Engineer: The target is a bacterial lipoyl-binding domain-containing protein.

Target sequence: MSVHEIQIPKLGMDTTECEVVAWLVKLGDRVEKGAELLEVETEKANVAIEAPVAGVVTGIRVQAGDRVEVGASVGTIEA

Starting nanobody, numbered sequentially along the chain: QVQLQESGGGLVQAGGSLRLSCAVSGITASDAFMYWYRQAPGKQRELVAIITPSGNPVYADSAKGRFTISRDNTKNTVYLQMDNLKPEDTAVYYCNARRGEEQYWGQGTQVTVSS

Folding the sequences together gives this model.
């Protein structure tokens, strides 16, 4: 049983931030590793951010329209 | 056989408090994600709170600051303390347990908040 941060991964060579478009899951949902959790938009493309582990979504820290940096934690999953 | 039995619902005046209980049998509550949901007439069921196996509480926005989820491992029971109740809190409250892919529901307990 462990808490895992949902972090914005490296999104390209020169991309340092993105905008949250939508969460694809909600607080309390069980997800599998690799499940698409949220869609973000960069200058070049929309990208889905995937679950790092299977577990339950226990935190959502950002909403649609928020700008977030690469490496930021946008939520949590507890395995 | 796993069973979840809610109790503690009832009629209360606005501003009042209730403590809901979910007695768990057939599994150890600390091995599961334990949820409280509620459903008002004509509305979709909504999350109220979670207590994780590690004991971390998680709250929906509607519950923050007014409701407290807790677990007593010696009684294998999960609680929802509801303070400063409002008419919009009127709903059937359900206990739910998730352990991996297994999910169990209680029968629900009615909470009615009058003005």
């Amino acid at each position: 049983m462990s808490v895992h941060e949902i972090q914005i991964p490296k999104l390209g060579m020169d991309t340092t931030e993105c905008e949250v478009v939508a969460w694809l899951v909600k607080l309390g949902d069980r997800v599998e590793k690799g499940a698409e959790l949220l869609e973000v938009e960069t200058e070049k493309a929309n990208v889905a951010i995937e679950a790092p582990v299977a577990g339950v979504v226990t935190g959502i820290r950002v909403q649609a329209g928020d700008r977030v940096e690469v490496g930021a934690s946008v939520g949590t999953i507890e395995a | 056989q796993v069973q979840l039995q809610e109790s503690g619902g009832g009629l209360v005046q606005a501003g009042g408090s209730l403590r809901l209980s979910c007695a768990v049998s057939g599994i150890t509550a600390s091995d599961a994600f334990m949820y409280w949901y509620r459903q008002a007439p004509g509305k979709q069921r909504e999350l109220v709170a979670i207590i994780t196996p590690s004991g971390n509480p998680v709250y929906a926005d509607s519950a923050k600051g007014r409701f407290t989820i807790s677990r007593d491992n010696t009684k294998n029971t999960v609680y929802l303390q509801m303070d400063n109740l409002k008419p919009e809190d009127t709903a059937v409250y359900y206990c739910n347990a998730r352990r991996g892919e297994e999910q169990y529901w209680g029968q629900g307990t009615q909470v009615t908040v009058s003005s």

Analyst: All structures and binding outcomes here come from computational prediction, not measurement.

Engineer: Is editing the binder's glycine 100 to leucine likely to gain or lose affinity?

Analyst: Likely to lose a great deal. Gly100, in CDR3, only grazes the target's Arg30, yet with leucine the complex has no reliable placement. The loop may need glycine's flexibility or small size.

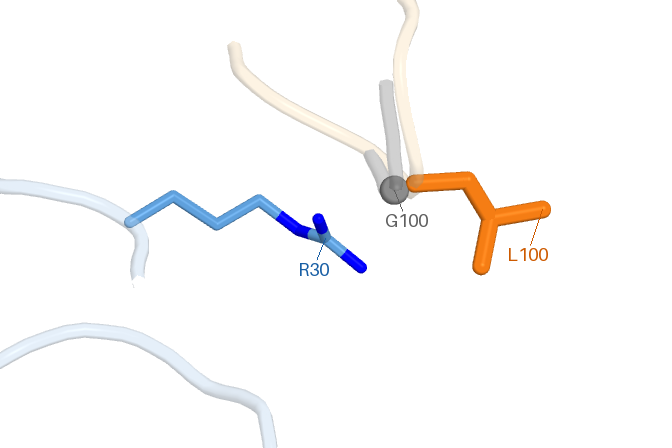
Glycine 100 to leucine near target Arg30, overlaid on the earlier pose, with the old side chain gray, the new one orange and target residues blue. In every panel, a dashed line is a polar contact in that particular model; some don't hold up in repeat predictions, and the text doesn't count them.

Engineer: Is the glycine 100 to lysine variant predicted to be the better binder?

Analyst: No, predicted far worse. The light touch on the target's Arg30 gives way to an uncertain binding mode. Charge repulsion is possible, but neutral leucine also fares badly, so losing glycine is the simpler explanation.

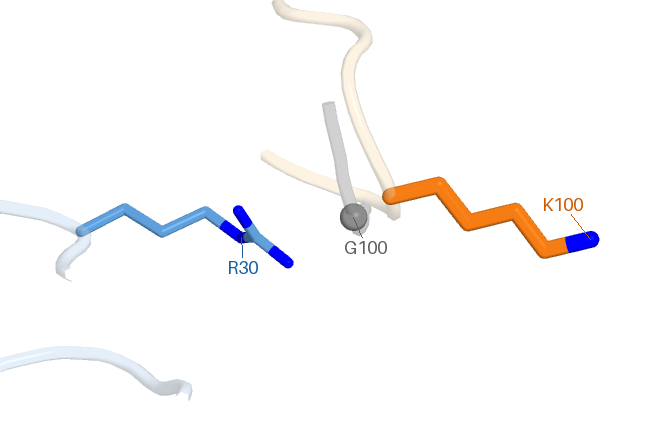
Glycine 100 to lysine near target Arg30, overlaid on the earlier pose.

Engineer: Say we edit tyrosine 35 to leucine and threonine 52 to lysine. Gain, loss, or no real change?

Analyst: A large predicted loss. Tyr35, in CDR1, rests on the target's Gly28 and hydrogen-bonds to its backbone, while Thr52, in CDR2, does both with the target's Glu78. The variant finds no dependable fit. Leucine lacks a hydroxyl and lysine may be too long, but their effects can't be separated.

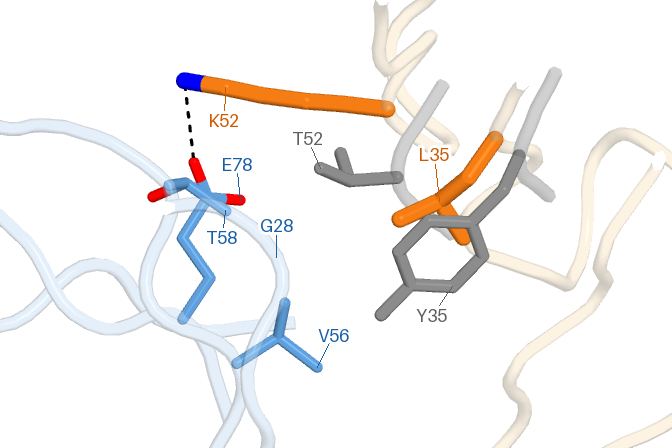
Tyrosine 35 to leucine and threonine 52 to lysine, with target Gly28, Val56, Thr58 and Glu78.

Engineer: After proline 53 to threonine, how well does the nanobody bind?

Analyst: Probably far less well. Pro53 lies against the target's Met1, and with threonine the docking becomes uncertain. Proline restricts the backbone, so it plausibly shapes CDR2 as well as offering a nonpolar surface.

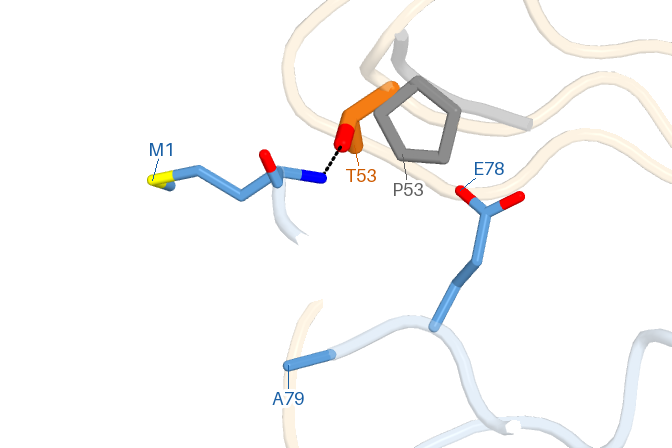
Proline 53 to threonine, with target Met1, Glu78 and Ala79.

Engineer: Might tyrosine 35 to phenylalanine with valine 58 to phenylalanine bind more poorly?

Analyst: Yes, much poorer binding is expected. Phe35 lacks the hydroxyl that bonds to the target's Gly28, and Phe58 adds bulk where valine nestles against the target's Leu27 and Thr58. Either could explain why no convincing complex emerges.

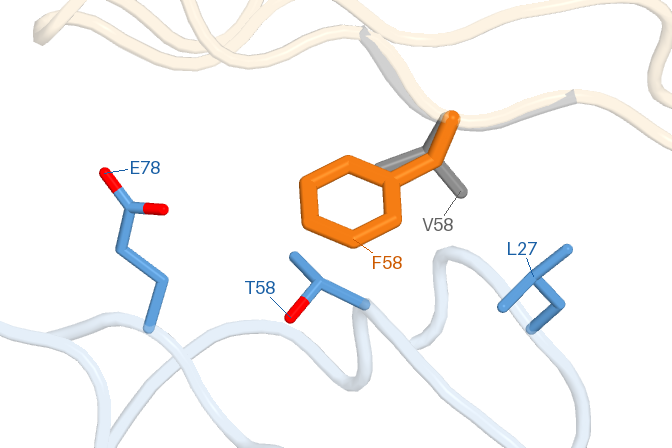
Valine 58 to phenylalanine, overlaid on the earlier pose, with target Leu27, Thr58 and Glu78.

Engineer: Would proline 53 to leucine with arginine 98 to tryptophan likely gain or lose affinity?

Analyst: Likely lose, and heavily. Pro53 meets the target's Met1 and Arg98 leans on the target's Arg30, but the variant's contacts are too uncertain to read. Losing proline could be enough, judging by the threonine variant, so this says little about tryptophan.

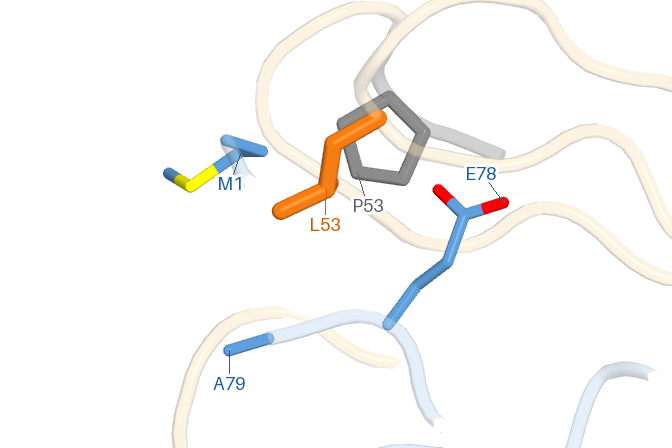
Proline 53 to leucine, with target Met1, Glu78 and Ala79.

Engineer: Is arginine 98 to leucine predicted to give a better binder?

Analyst: Yes, predicted better, and this variant becomes the current lead. Both side chains sit against the target's Arg30 from CDR3. Leucine presumably keeps that contact with modest bulk while avoiding two positive charges side by side.

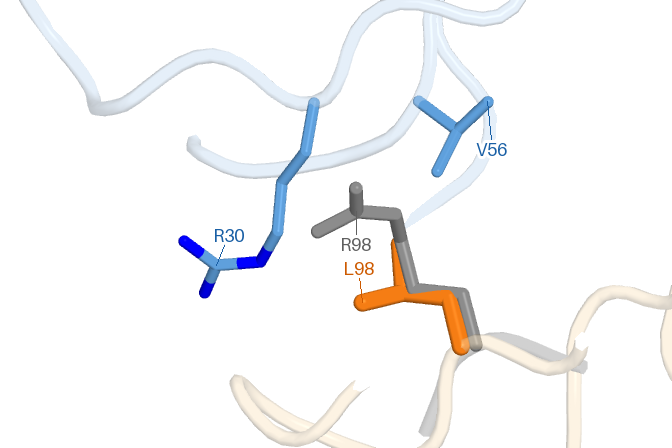
Arginine 98 to leucine, with target Arg30 and Val56.

Engineer: Say we add phenylalanine 33 to tyrosine and threonine 52 to serine. What happens to binding?

Analyst: A large predicted loss against the current lead, with no settled orientation. Phe33, in CDR1, covers the target's Val56 and Glu78, and Thr52 bonds to that same glutamate. An added hydroxyl or a missing methyl could disturb a snug fit, though neither is tested alone.

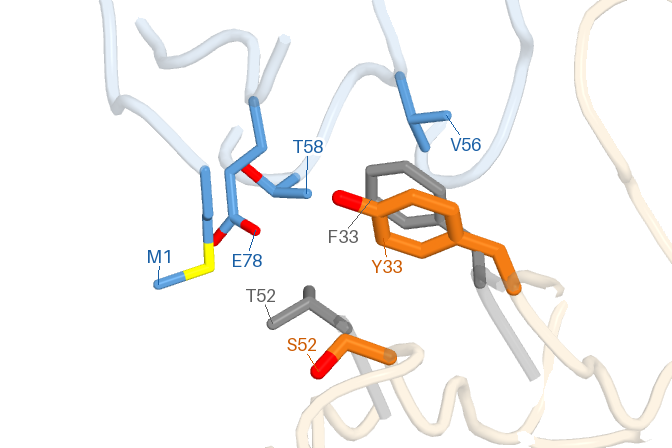
Phenylalanine 33 to tyrosine and threonine 52 to serine, with target Met1, Val56, Thr58 and Glu78.

Engineer: After tyrosine 35 to tryptophan, how well does it bind?

Analyst: Probably much less well. Tyrosine's contact and hydrogen bond with the target's Gly28 give way to an unresolved interface. This edit comes alone, and suggests that aromatic character is not enough: tyrosine's shape and hydroxyl placement seem to matter.

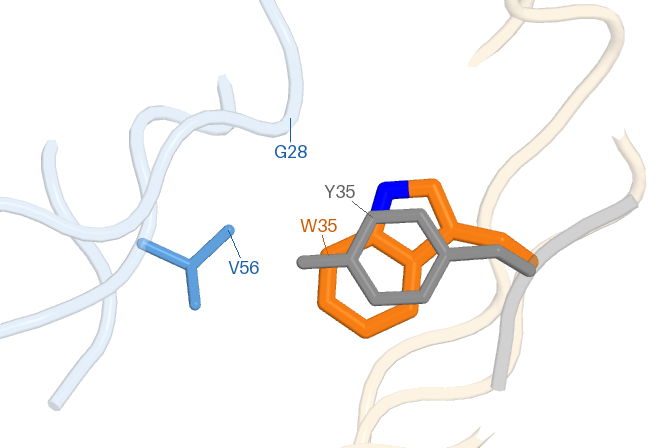
Tyrosine 35 to tryptophan, with target Gly28 and Val56.

Engineer: Might serine 54 to leucine with asparagine 56 to leucine bind more poorly?

Analyst: No, it is predicted to bind far better, and both CDR2 edits join Leu98 in the current lead. Ser54 hydrogen-bonds to the target's Glu78; Leu54 bonds to it through the backbone and also presses against the target's Met1, Ser2 and Glu78. Asn56 only brushes Glu78 in the previous lead, and Leu56 just brushes it and the target's Val3.

Elsewhere, the binder's Phe33 now reaches the target's Met1, and its Glu101 forms a salt bridge with the target's Arg30. Fuller coverage of the target's N-terminus may explain the gain, but the credit belongs to the pair.

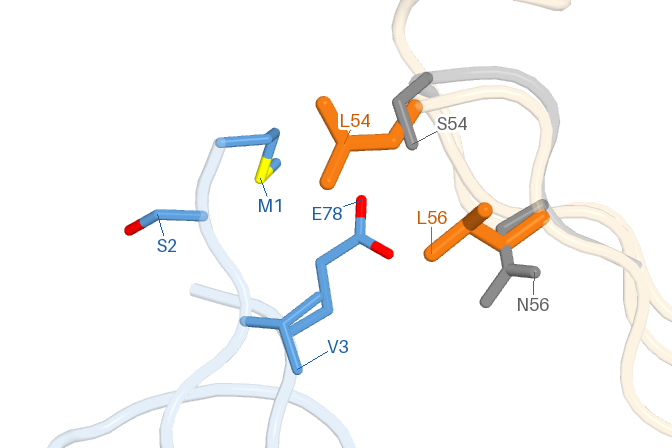
Serine 54 to leucine and asparagine 56 to leucine, with target Met1, Ser2, Val3 and Glu78.

Engineer: Is phenylalanine 33 to valine with valine 58 to histidine likely to gain or lose affinity?

Analyst: Likely to lose a lot, and the binder's position becomes unclear. Valine is probably too short to span the target's Met1, Val56 and Glu78 as Phe33 does. Histidine brings a polar ring to where the binder's Val58 meets the target's Leu27 and Thr58. Either may be responsible.

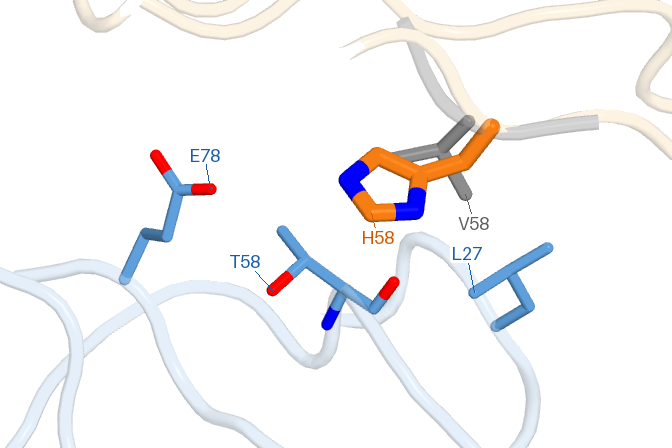
Valine 58 to histidine, with target Leu27, Thr58 and Glu78.

Engineer: Is phenylalanine 33 to valine with tyrosine 35 to aspartate predicted to be better?

Analyst: No, predicted far worse, without a credible docking. Both CDR1 rings go, one from the target's Met1, Val56 and Glu78, the other from its Gly28. Aspartate is also a poor partner for a backbone carbonyl, as it normally cannot donate a hydrogen bond.

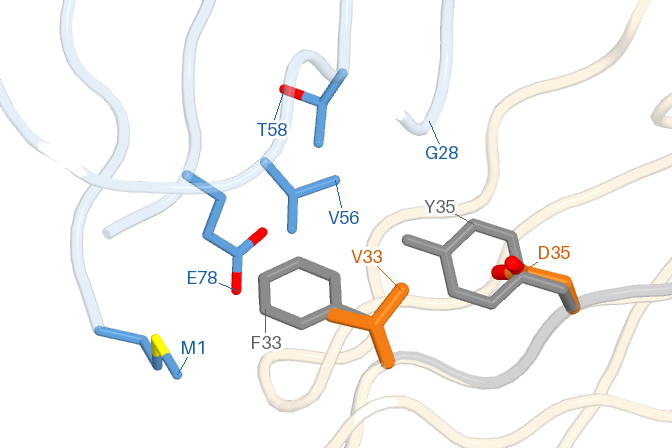
Phenylalanine 33 to valine and tyrosine 35 to aspartate, overlaid on the earlier pose, with target Met1, Gly28, Val56 and Glu78.

Engineer: Say we make tyrosine 35 to leucine and proline 53 to arginine. Gain, loss, or neither?

Analyst: A large predicted loss. Leu35 only skims the target's Gly28, without tyrosine's hydrogen bond. Arg53 trades proline's contact with the target's Met1 for a hydrogen bond to the backbone of the target's Ala79. The binder's Phe33 also loses Met1, while its Leu54 loses the target's Ser2 and the backbone bond to Glu78. The new bond apparently cannot offset the wider loosening.

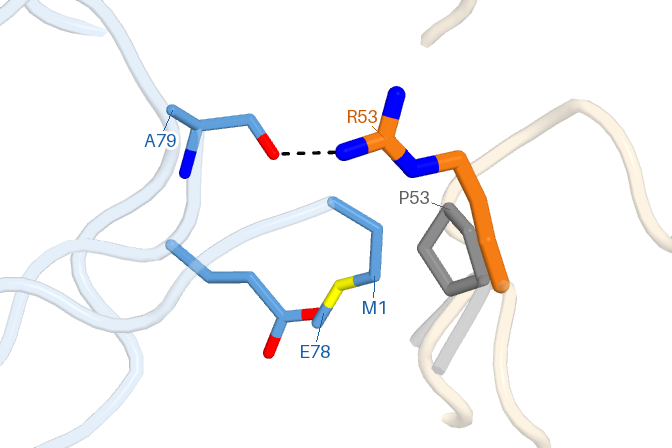
Proline 53 to arginine, with target Met1, Glu78 and Ala79.

Engineer: After leucine 56 to asparagine and leucine 98 to tryptophan, how well does it bind?

Analyst: Probably far less well. The restored Asn56 grazes the target's Val3 and Glu78 as leucine does, and Trp98 still lies against the target's Arg30. The contacts don't explain the drop or show which edit causes it.

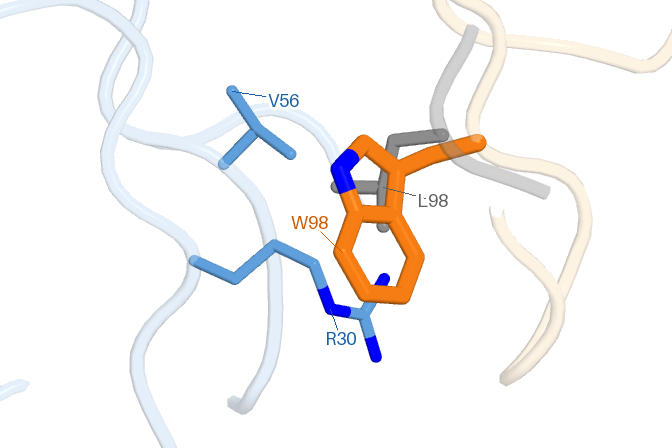
Leucine 98 to tryptophan, with target Arg30 and Val56.

Engineer: Might tyrosine 35 to threonine with proline 53 to tyrosine bind more poorly?

Analyst: Yes, far poorer binding is expected, and no clear arrangement forms. Threonine has a hydroxyl but probably cannot reach the target's Gly28 as Tyr35 does. Tyr53 replaces the compact, rigid proline beside the target's Met1 with a large ring. Both could contribute.

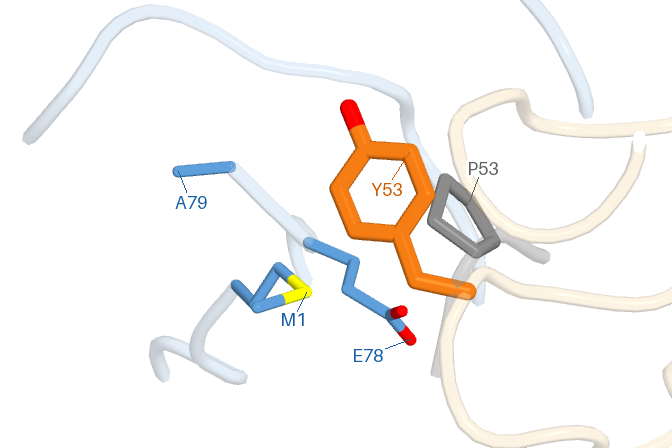
Proline 53 to tyrosine, with target Met1, Glu78 and Ala79.

Engineer: Would phenylalanine 33 to tyrosine with tyrosine 35 to asparagine likely gain or lose affinity?

Analyst: Likely lose substantially, leaving the interface undefined. Tyr33 adds polarity where phenylalanine meets the target's Met1, Val56 and Glu78. Asn35 can donate a hydrogen bond, but lacks the length and ring that tyrosine brings to the target's Gly28. Their shares of the loss are unknown.

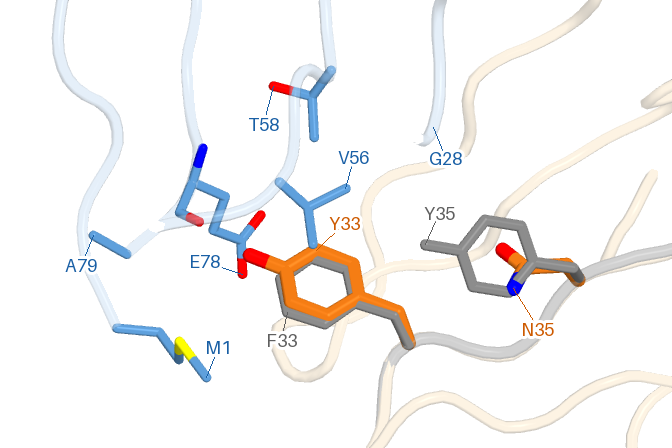
Phenylalanine 33 to tyrosine and tyrosine 35 to asparagine, overlaid on the earlier pose, with target Met1, Gly28, Val56 and Glu78.

Engineer: Is valine 58 to proline with glycine 100 to proline predicted to be better?

Analyst: No, predicted much worse. Pro58 holds no lasting contact where valine meets the target's Leu27 and Thr58, and the binder's framework Leu47 loses Leu27 too. Pro100 grazes the target's Arg30 as glycine does. The lost hydrophobic contacts may matter, as may stiffening CDR3.

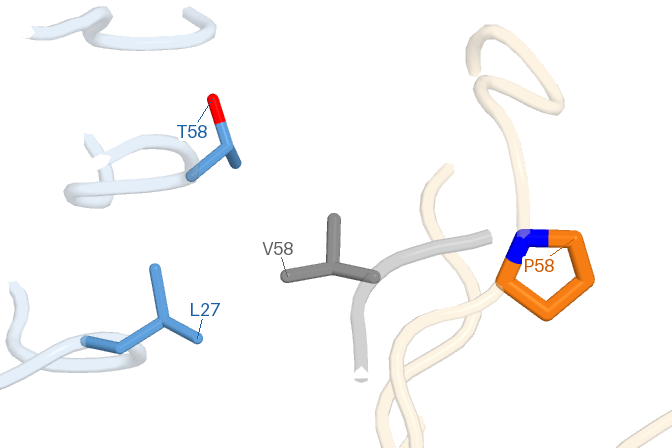
Valine 58 to proline, with target Leu27 and Thr58.

Engineer: Say we edit phenylalanine 33 to lysine and leucine 54 to glutamate. Gain, loss, or no real change?

Analyst: A large predicted loss, with no trustworthy placement. Both original residues lie against the target's Met1 and Glu78. The edits put charges into this nonpolar part of the binder, and Glu54 may also repel Glu78, though neither edit is isolated.

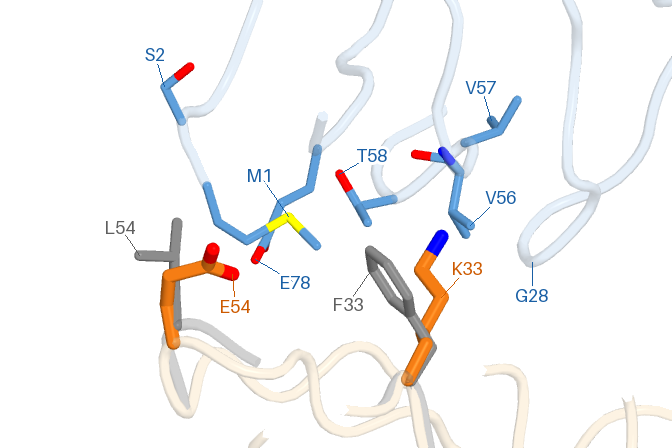
Phenylalanine 33 to lysine and leucine 54 to glutamate, overlaid on the earlier pose, with target Met1, Ser2, Val56 and Glu78.

Engineer: After tyrosine 59 to aspartate, how well does it bind?

Analyst: Probably less well, though the drop is milder than the other losses. This CDR2 position only brushes the target's Leu27, before and after, so the contacts offer no explanation. Tyrosine may help support the binder's own structure.

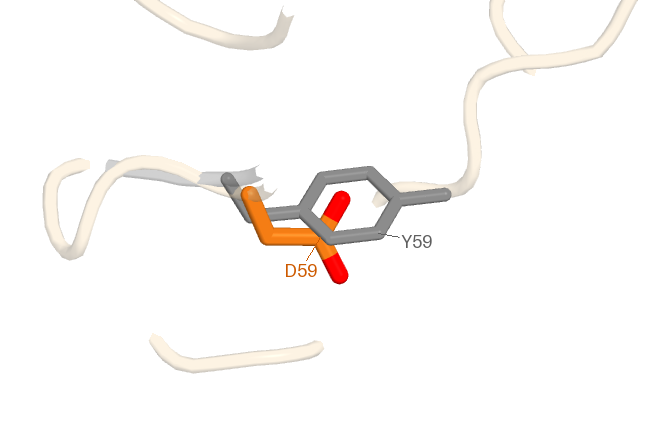
Tyrosine 59 to aspartate, with no target residue close enough to be drawn.

Engineer: Which design comes out best overall?

Analyst: The current lead, carrying serine 54 to leucine, asparagine 56 to leucine and arginine 98 to leucine. It is predicted to bind far better than the starting nanobody, with a confidently modelled interface.

Final sequence: QVQLQESGGGLVQAGGSLRLSCAVSGITASDAFMYWYRQAPGKQRELVAIITPLGLPVYADSAKGRFTISRDNTKNTVYLQMDNLKPEDTAVYYCNALRGEEQYWGQGTQVTVSS

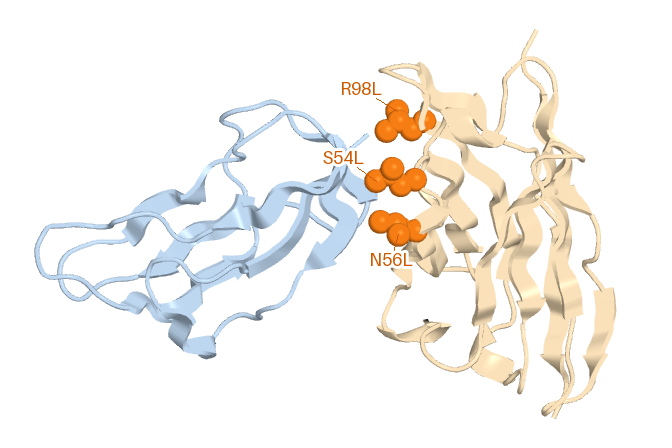
The final complex, with the target pale blue, the binder pale orange and the side chains that differ from the start as orange spheres.

Engineer: What does this target want from a binder?

Analyst: The predictions favor close nonpolar contact supported by well-placed hydrogen bonds. In CDR1, that means Phe33 across the target's Met1, Val56 and Glu78, and Tyr35 reaching the backbone of its Gly28. In CDR2, they favor Thr52 bonding to the target's Glu78, rigid Pro53 against its Met1, and leucines at 54 and 56 by its N-terminus. The binder's Leu47 and compact Val58 cover the target's Leu27. Beside the target's Arg30, CDR3 does best with neutral Leu98, flexible Gly100 and Glu101 for the salt bridge, although that glutamate also lies near the target's like-charged Glu32.

The predictions argue against replacing the binder's Tyr35, Pro53 or Gly100, and against arginine at 98 or aspartate at 59. Changing Phe33, Thr52 or Val58, or putting a charge at 54, also looks unfavorable, but that evidence comes only from paired edits.